Mutating a nanobody against a Methylobacterium DUF6894 family protein

The target was a DUF6894 family protein from Methylobacterium, possibly a single domain of it.

Target sequence: MRYYIDIEDRQRHSFDCEGIELPDLEAAKAEAIAVILDVCRDAFIGRMQDELTASVRDESGGMLFRAKLLLHKERLG

Starting nanobody, numbered sequentially along the chain: EVQLQASGGGLVQPGGSLRLSCAASGIIVSSYIVSWYRQAPGKQREVVATITISGTLTYQDSVEGRFTISRDMAKNTVYLQMNSLKPEDTAVYFCNARTYRGGLVSYWGQGTQVTVSS

The two are predicted to dock like this:
């Protein structure tokens, strides 16, 4: 089946028009998580973001899964 | 600068084996969706095997069980092991790397010819 993985933070939104052929939704979830972890260094350190979201869509545009990665920073003292 | 160098093609007899290599520089192959495509004369380019960022492997039905895609992190290289080759596998084979870094960016390597003939 073909799945589409979108990535966004407060500055950028990447809309996946090409998609990836994957065996099932579990593979698509794993891929979305792998992608968000792969890009998070640049987002959090390079562009000083604190939130990154990966979304999985099907061919009909239906939203099937969302993962968020949050960097919570607190000043102490 | 990103470069993908495909190699390992050649002429083999039906039933033979070849291993294609896609050596990458300027990228780290595990951060990319890497696919092998092939194009026979007069036909559209088609995907034959993919290894994704999460490590999921997918294959075109006609090659499943005969072809194996893998990656070697130490050599920054993706391989396509092609066994039980058939005349219909004759094509130019290309590697492609797609990433979510910097937006949805894709890179193509040069092709390597595979010819299966008696």
């Amino acid at each position: 089946m073909r799945y589409y993985i979108d990535i966004e933070d407060r500055q950028r939104h990447s809309f996946d028009c090409e998609g990836i052929e994957l065996p099932d939704l579990e593979a698509a979830k794993a891929e979305a998580i792998a992608v968000i972890l792969d890009v998070c260094r640049d987002a959090f350190i390079g562009r000083m973001q604190d939130e990154l979201t990966a979304s999985v869509r099907d061919e009909s545009g239906g939203m099937l899964f969302r993962a968020k990665l949050l960097l919570h920073k607190e000043r102490l003292g | 600068e990103v470069q993908l160098q495909a190699s390992g093609g050649g002429l083999v007899q039906p039933g033979g084996s070849l291993r294609l290599s896609c050596a990458a520089s300027g990228i780290i192959v595990s951060s990319y969706i890497v696919s092998w495509y092939r194009q026979a004369p007069g036909k559209q380019r088609e995907v034959v095997a993919t290894i994704t960022i999460s490590g999921t492997l997918t294959y075109q039905d006609s090659v499943e069980g005969r072809f194996t895609i893998s990656r070697d992190m130490a050599k920054n290289t993706v391989y396509l092991q092609m066994n039980s080759l058939k005349p219909e596998d004759t094509a130019v084979y290309f590697c492609n790397a797609r990433t979510y870094r910097g937006g949805l960016v894709s890179y193509w390597g040069q092709g390597t010819q595979v010819t299966v003939s008696s």

All structures and binding effects here were predicted, not measured, and may be mistaken.

Round 1 tested S54N in the nanobody's CDR2. The serine lay against A30 and E31 on the target's helix and hydrogen bonded to E31 through both its backbone and its side chain. The variant ranked about level with the starting design, which remained the incumbent. Asparagine kept the backbone bond, gave up the side-chain bond and reached target A34, while the nanobody's Y100 picked up packing against target D16 and I20. Either the serine hydroxyl contributed little or the added packing made up for it.

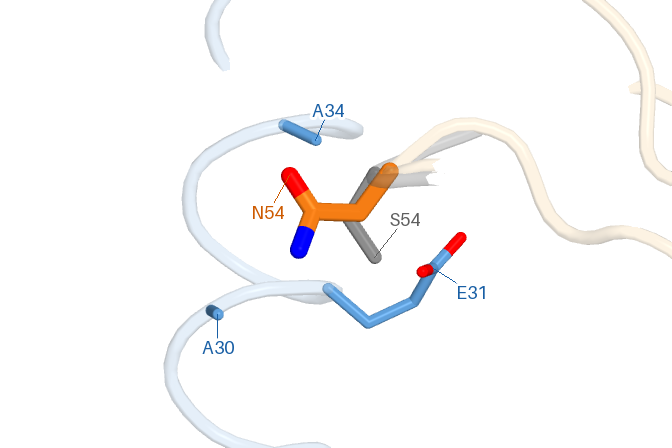
S54N beside target A30, E31 and A34, with the old side chain in gray, the new one in orange and the target's residues in blue. These views use one predicted model apiece and draw its polar contacts as dashes; the text goes by what most predictions agree on, which may be fewer bonds.

Round 2 made the mutation R98L in CDR3. The arginine rested on a target loop, forming a salt bridge with E18 and a hydrogen bond to the backbone of G19. This design ranked worse and was set aside. Leucine only grazed E18. A shorter, purely hydrocarbon side chain can neither pair with a carboxylate nor donate a hydrogen bond, which probably accounted for the drop.

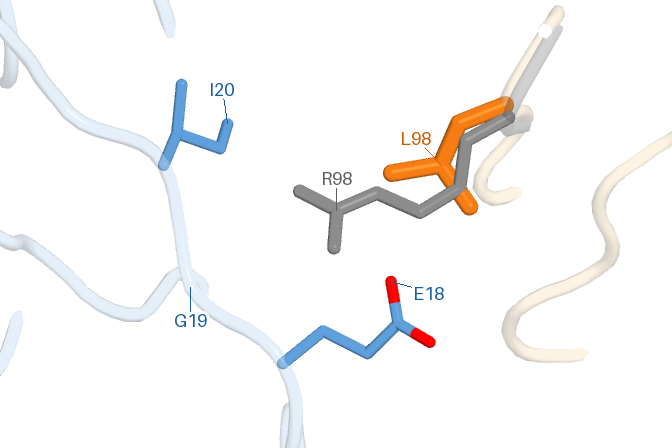
R98L with target E18, G19 and I20.

Round 3 returned to the same arginine, the partner of target E18 and G19, with R98D. The result ranked far worse than the incumbent. No reliable binding pose emerged, so there were no new contacts to read. Aspartate would bring a negative charge to a target loop that already carries D16 and E18, and repulsion added to the missing salt bridge was a plausible reason it fared worse than leucine.

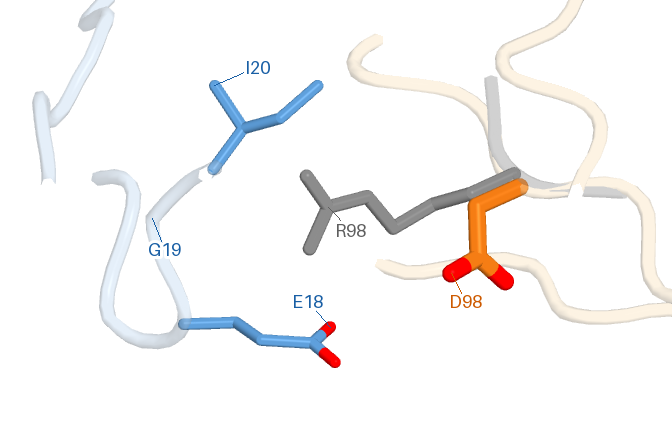
R98D with target E18, G19 and I20.

Round 4 combined S54A in CDR2 with L104I in CDR3. S54 had packed against target A30 and E31 and hydrogen bonded to the latter, and L104 had leaned on target D16. The pair ranked better and became the incumbent. Alanine preserved the packing and the backbone bond to E31, and isoleucine touched target S14 as well as D16. Elsewhere in the nanobody, T58 settled against target L22, and R98 added a salt bridge to target D16. A small methyl group may have suited the close approach to the helix, and the branched isoleucine may have fitted the strand at S14, but neither mutation was tested alone, so the credit could not be divided.

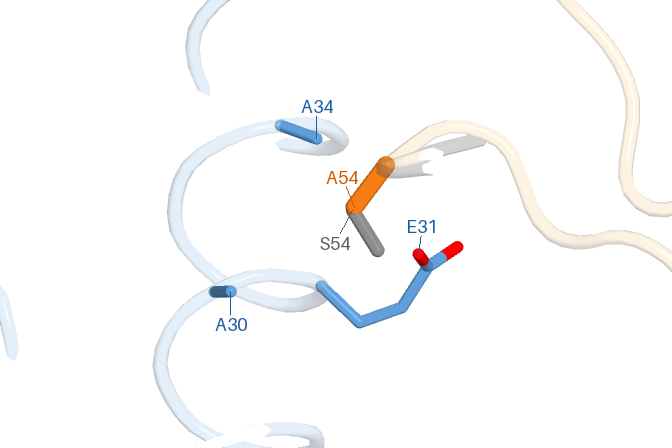
S54A with target A30, E31 and A34.

Round 5 paired T58K in CDR2 with R98T in CDR3. T58 had been in contact with target L22, while R98 had bridged to target D16 and E18 and bonded to the G19 backbone. Together the mutations ranked far worse. Lysine lay against target E21 instead, and threonine made no lasting contact. The nanobody's Y100 also lost its hold on target I7 and D16, and its I104 came away from target S14. Given the earlier results at position 98, removing the positive charge was a likely cause, although T58K may have contributed.

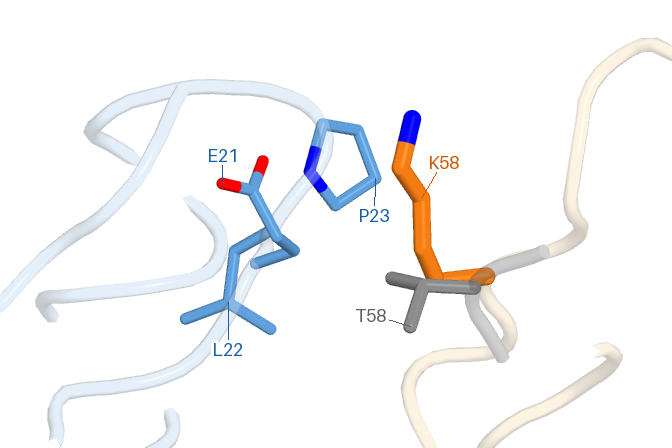
T58K with target E21, L22 and P23.

Round 6 tried R98K, again replacing the arginine that engaged target D16, E18 and G19. The ranking was essentially unchanged, and the incumbent kept its arginine. Lysine reproduced the salt bridges and the hydrogen bond to the G19 backbone, and the nanobody's I104 gained contact with target F15. Alongside leucine, aspartate and threonine, this suggested that the position needed a long, positively charged side chain, with no special requirement for arginine's guanidinium group.

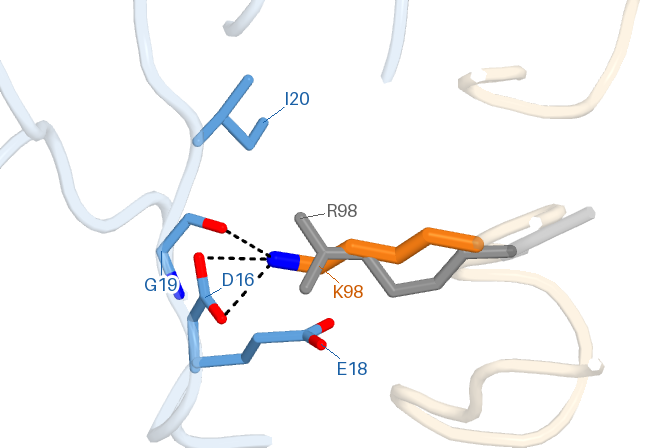
R98K with target D16, E18, G19 and I20.

Round 7 put A54I together with R98K. A54 had sat against target A30 and E31 with a backbone bond to E31, and R98 had held the target's acidic loop at D16, E18 and G19. This combination ranked worse. Isoleucine still touched A30 and E31 but lacked the backbone bond, and lysine retained D16 and G19 without bridging to E18. The nanobody's S31, I53 and T56 lost contacts with target D38, A34 and L22, respectively, despite new packing by its V47 and Y100. Because R98K alone had been neutral, A54I was the likelier cause. Its bulky, beta-branched side chain may have nudged CDR2 off the helix where serine, asparagine and alanine had been accommodated.

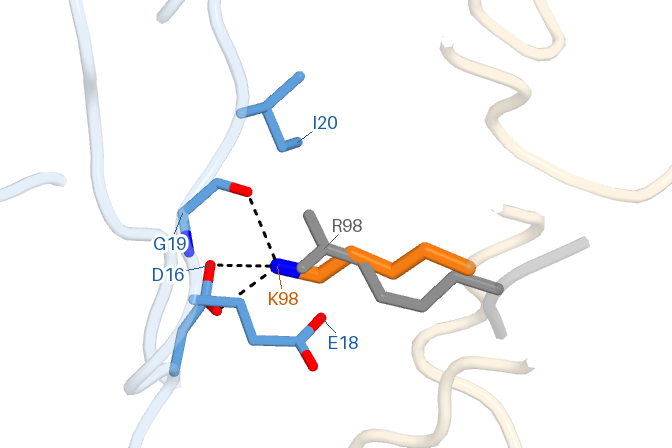
R98K, in the variant also carrying A54I, with target D16, E18, G19 and I20.

Round 8 moved to CDR1 with I33T. The isoleucine had packed against target I20, one hydrophobic side chain on another. The mutant ranked worse than the incumbent. Threonine still reached I20 and even formed a hydrogen bond to target E31, but the nanobody's T58 left target L22 and its Y100 stopped bonding to target D16. The new polar contact apparently did not repay the smaller nonpolar surface offered to I20.

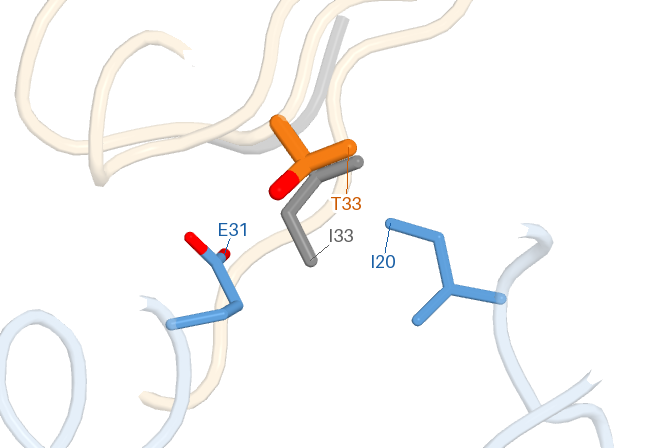
I33T with target I20 and E31.

Round 9 introduced T52F in CDR2, where the threonine had touched target I20 and E31 and hydrogen bonded to E31. It ranked worse and was not kept. Phenylalanine extended the packing to target L22 but could not make the hydrogen bond. The nanobody also lost the contacts of A54 with target E31, T58 with target L22 and Y100 with target D16. The ring probably crowded its neighbours while depriving the E31 carboxylate of a polar partner.

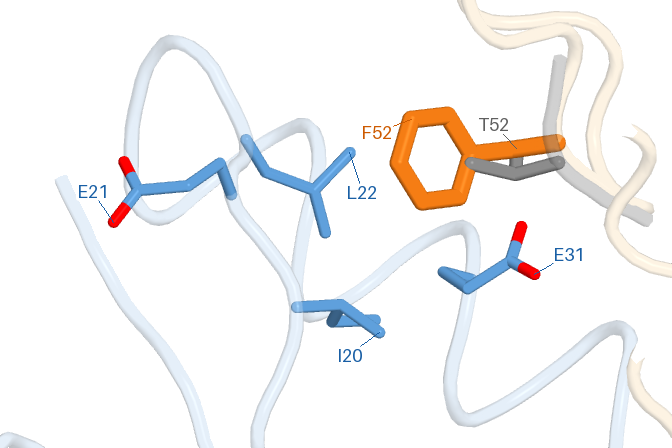
T52F with target I20, E21, L22 and E31.

Round 10 tested I33D, another replacement for the CDR1 isoleucine that lay on target I20. The variant came out worse in the ranking. Aspartate stayed in contact with I20 but placed its charge near the like charge of target E31. In CDR3, R98 lost its bridge to target E18, and Y100 lost its contacts with target I7 and D16. Repulsion may have played a part, but uncharged threonine had also ranked worse, so the simplest shared explanation was a preference for a hydrophobic residue here.

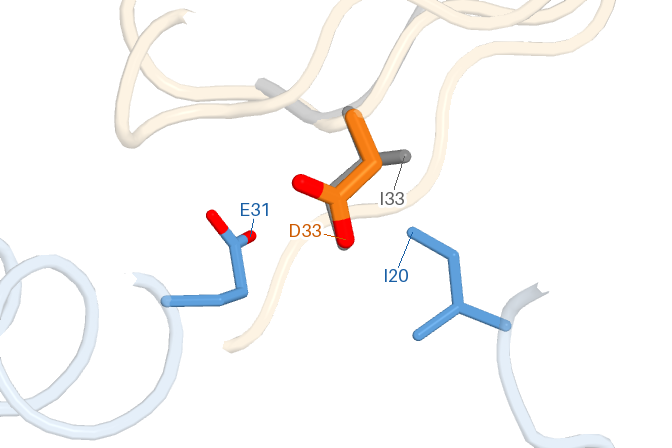
I33D with target I20 and E31.

Round 11 combined T56N in CDR2 with Y100W in CDR3. T56 had rested on target L22 and P23. Y100 had packed against I5 and I7 of a target strand and V35 of the helix, with hydrogen bonds to the I5 backbone and to D16. The double mutant ranked far worse. It yielded no dependable pose. Tryptophan may have been too large for the space between strand and helix, and asparagine may have been a poor match for the nonpolar L22 and P23, but the two effects could not be separated.

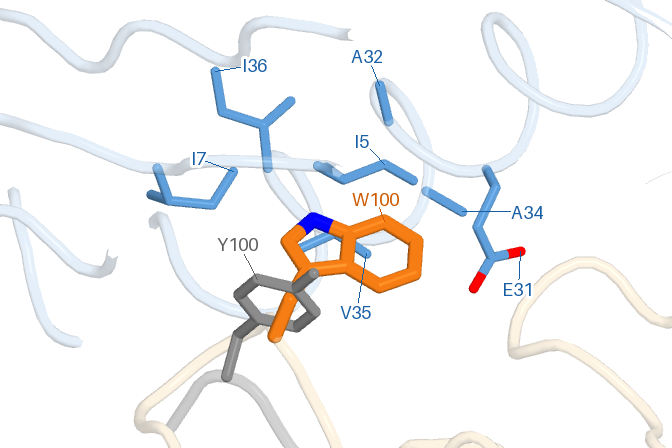
Y100W, with the variant overlaid on the earlier design's pose, among target residues including I5, I7 and V35.

Round 12 changed that tyrosine alone, with Y100R, replacing the ring that met target I5, I7 and V35 and the hydrogen bonds to I5 and D16. Here too the design ranked far worse, and the prediction did not settle on a trustworthy complex. A flexible, charged side chain would be costly to bury among these aliphatic residues and would not fill the space as a flat ring does. The result pointed to Y100 as an anchor of the modelled interface.

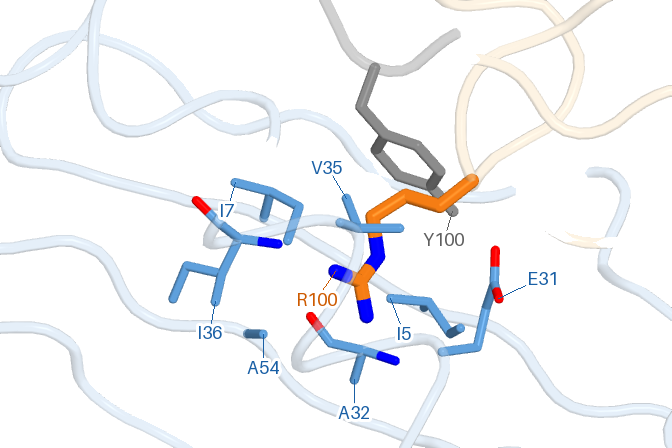
Y100R, with the variant overlaid on the earlier design's pose, among target residues including I5, I7 and V35.

Round 13 made two CDR2 mutations, I53H and T58R. I53 had packed on target A34 and bonded through its backbone to target E31, and T58 had touched target L22. The outcome was a far worse ranking. Histidine kept the backbone bond, added a side-chain bond to E31 and packed against E31 and V35 instead of A34. Arginine only brushed target M1, E21 and P23, and the nanobody's A54 lost its packing on E31. Trading close nonpolar contacts for larger polar side chains may have unseated the loop, though neither mutation could be blamed individually.

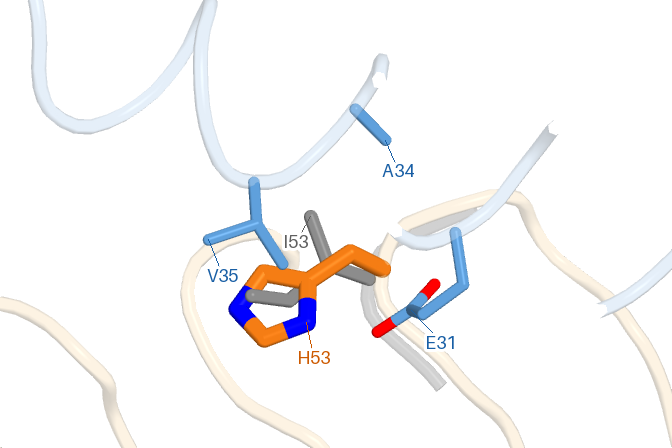
I53H with target E31, A34 and V35.

Round 14 tested Y32F in CDR1, at a tyrosine that had no consistent contact with the target. This variant ranked better and became the incumbent. Phenylalanine made no consistent contact either, and the nanobody's T58 packing on target L22 and Y100 hydrogen bond to target D16 both disappeared. The contacts did not explain the gain. Removing the hydroxyl may have altered how the nanobody's own loops sat, but that was conjecture. Since the same contacts had vanished in rounds 8 and 9, their loss was probably not the main reason those designs ranked worse.

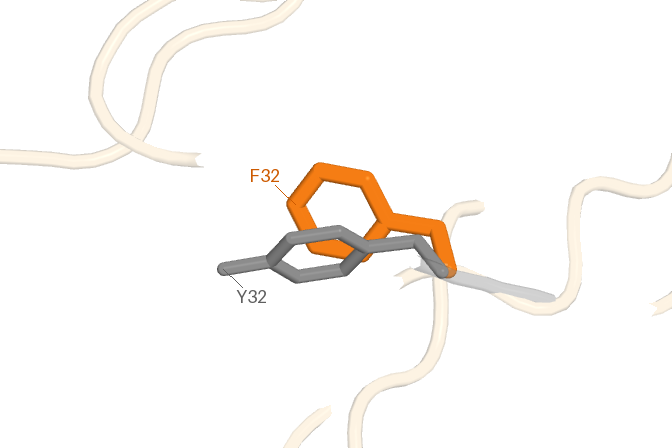
Y32F, with no target residue near enough to be drawn.

Round 15 made G103T in CDR3, where the glycine had only skimmed target S14. The mutation ranked worse and was dropped. Threonine found no stable partner. The nanobody's G102 gained a backbone bond to target S14 and its Y100 touched target E31, but R98 lost its bridge to target D16, Y100 its bond to the target I5 backbone, and I104 its packing on S14. Glycine permits backbone angles that threonine resists, so the mutation probably reshaped the loop carrying these residues.

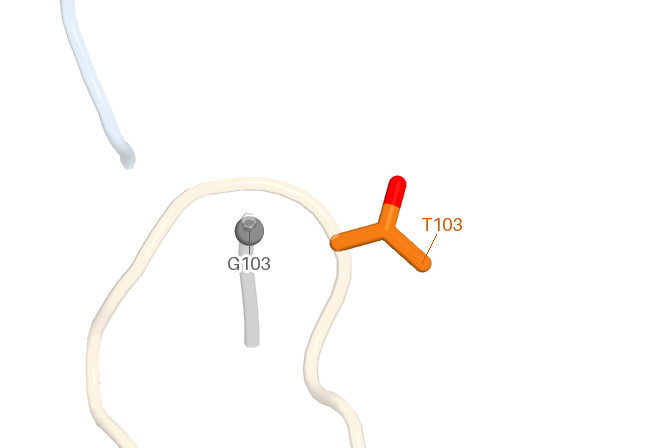
G103T, with the old binder overlaid on the new pose and no target residue near enough to be drawn.

Round 16 tried I53V in CDR2, shortening the isoleucine that packed on target A34 and made a backbone bond to target E31. Valine ranked worse. It kept both interactions and also touched target V35, yet in CDR3 Y100 lost its bond to the target I5 backbone and I104 lost contact with target S14 and D16. The local contacts offered no explanation, though the smaller side chain may have let the nanobody shift at the expense of CDR3.

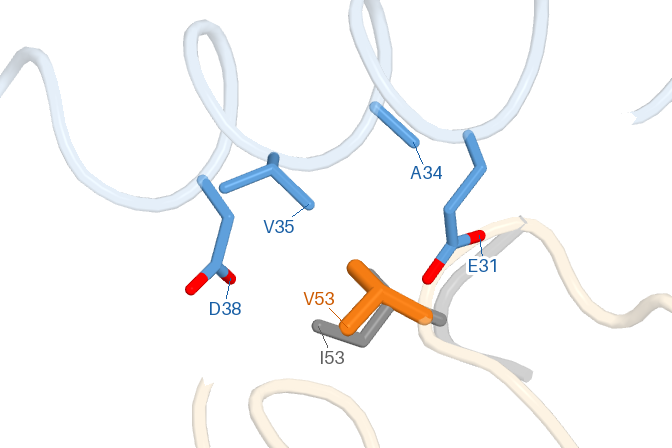
I53V with target E31, A34, V35 and D38.

The best design overall was the incumbent from round 14, carrying Y32F, S54A and L104I. It ranked far better than the starting nanobody, and its interface was predicted with confidence.

Final sequence: EVQLQASGGGLVQPGGSLRLSCAASGIIVSSFIVSWYRQAPGKQREVVATITIAGTLTYQDSVEGRFTISRDMAKNTVYLQMNSLKPEDTAVYFCNARTYRGGIVSYWGQGTQVTVSS

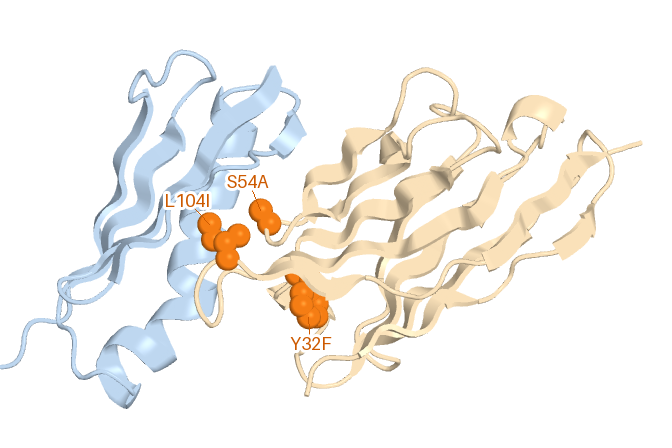
The whole final complex, with the target in pale blue, the nanobody in pale orange and the side chains that differ from the start as orange spheres.

In CDR3, the predictions favored a long positive side chain at nanobody position 98, arginine or lysine, facing target D16, E18 and the G19 backbone. They favored tyrosine at 100 against target I5, I7 and V35, and glycine at 103. Around the target's helix and I20, they favored hydrophobic isoleucines at nanobody positions 33 and 53, a small hydrogen-bonding threonine at 52 for target E31, and a compact residue at 54 that preserved the backbone bond to E31. Alanine at 54 and isoleucine at 104 helped as a pair, and phenylalanine at 32 helped without a steady target contact. The nanobody's S31 and R101 held target D38 and its T56 covered target L22 and P23, but none of these was varied alone.

The predictions disfavored removing or reversing the charge at nanobody position 98, putting arginine at 100, making 33 polar, shortening 53, replacing the glycine at 103 with threonine, and adding bulk at 52 or, probably, at 54. An extra hydrogen bond or a wider contact rarely raised the ranking when it came at the cost of these features.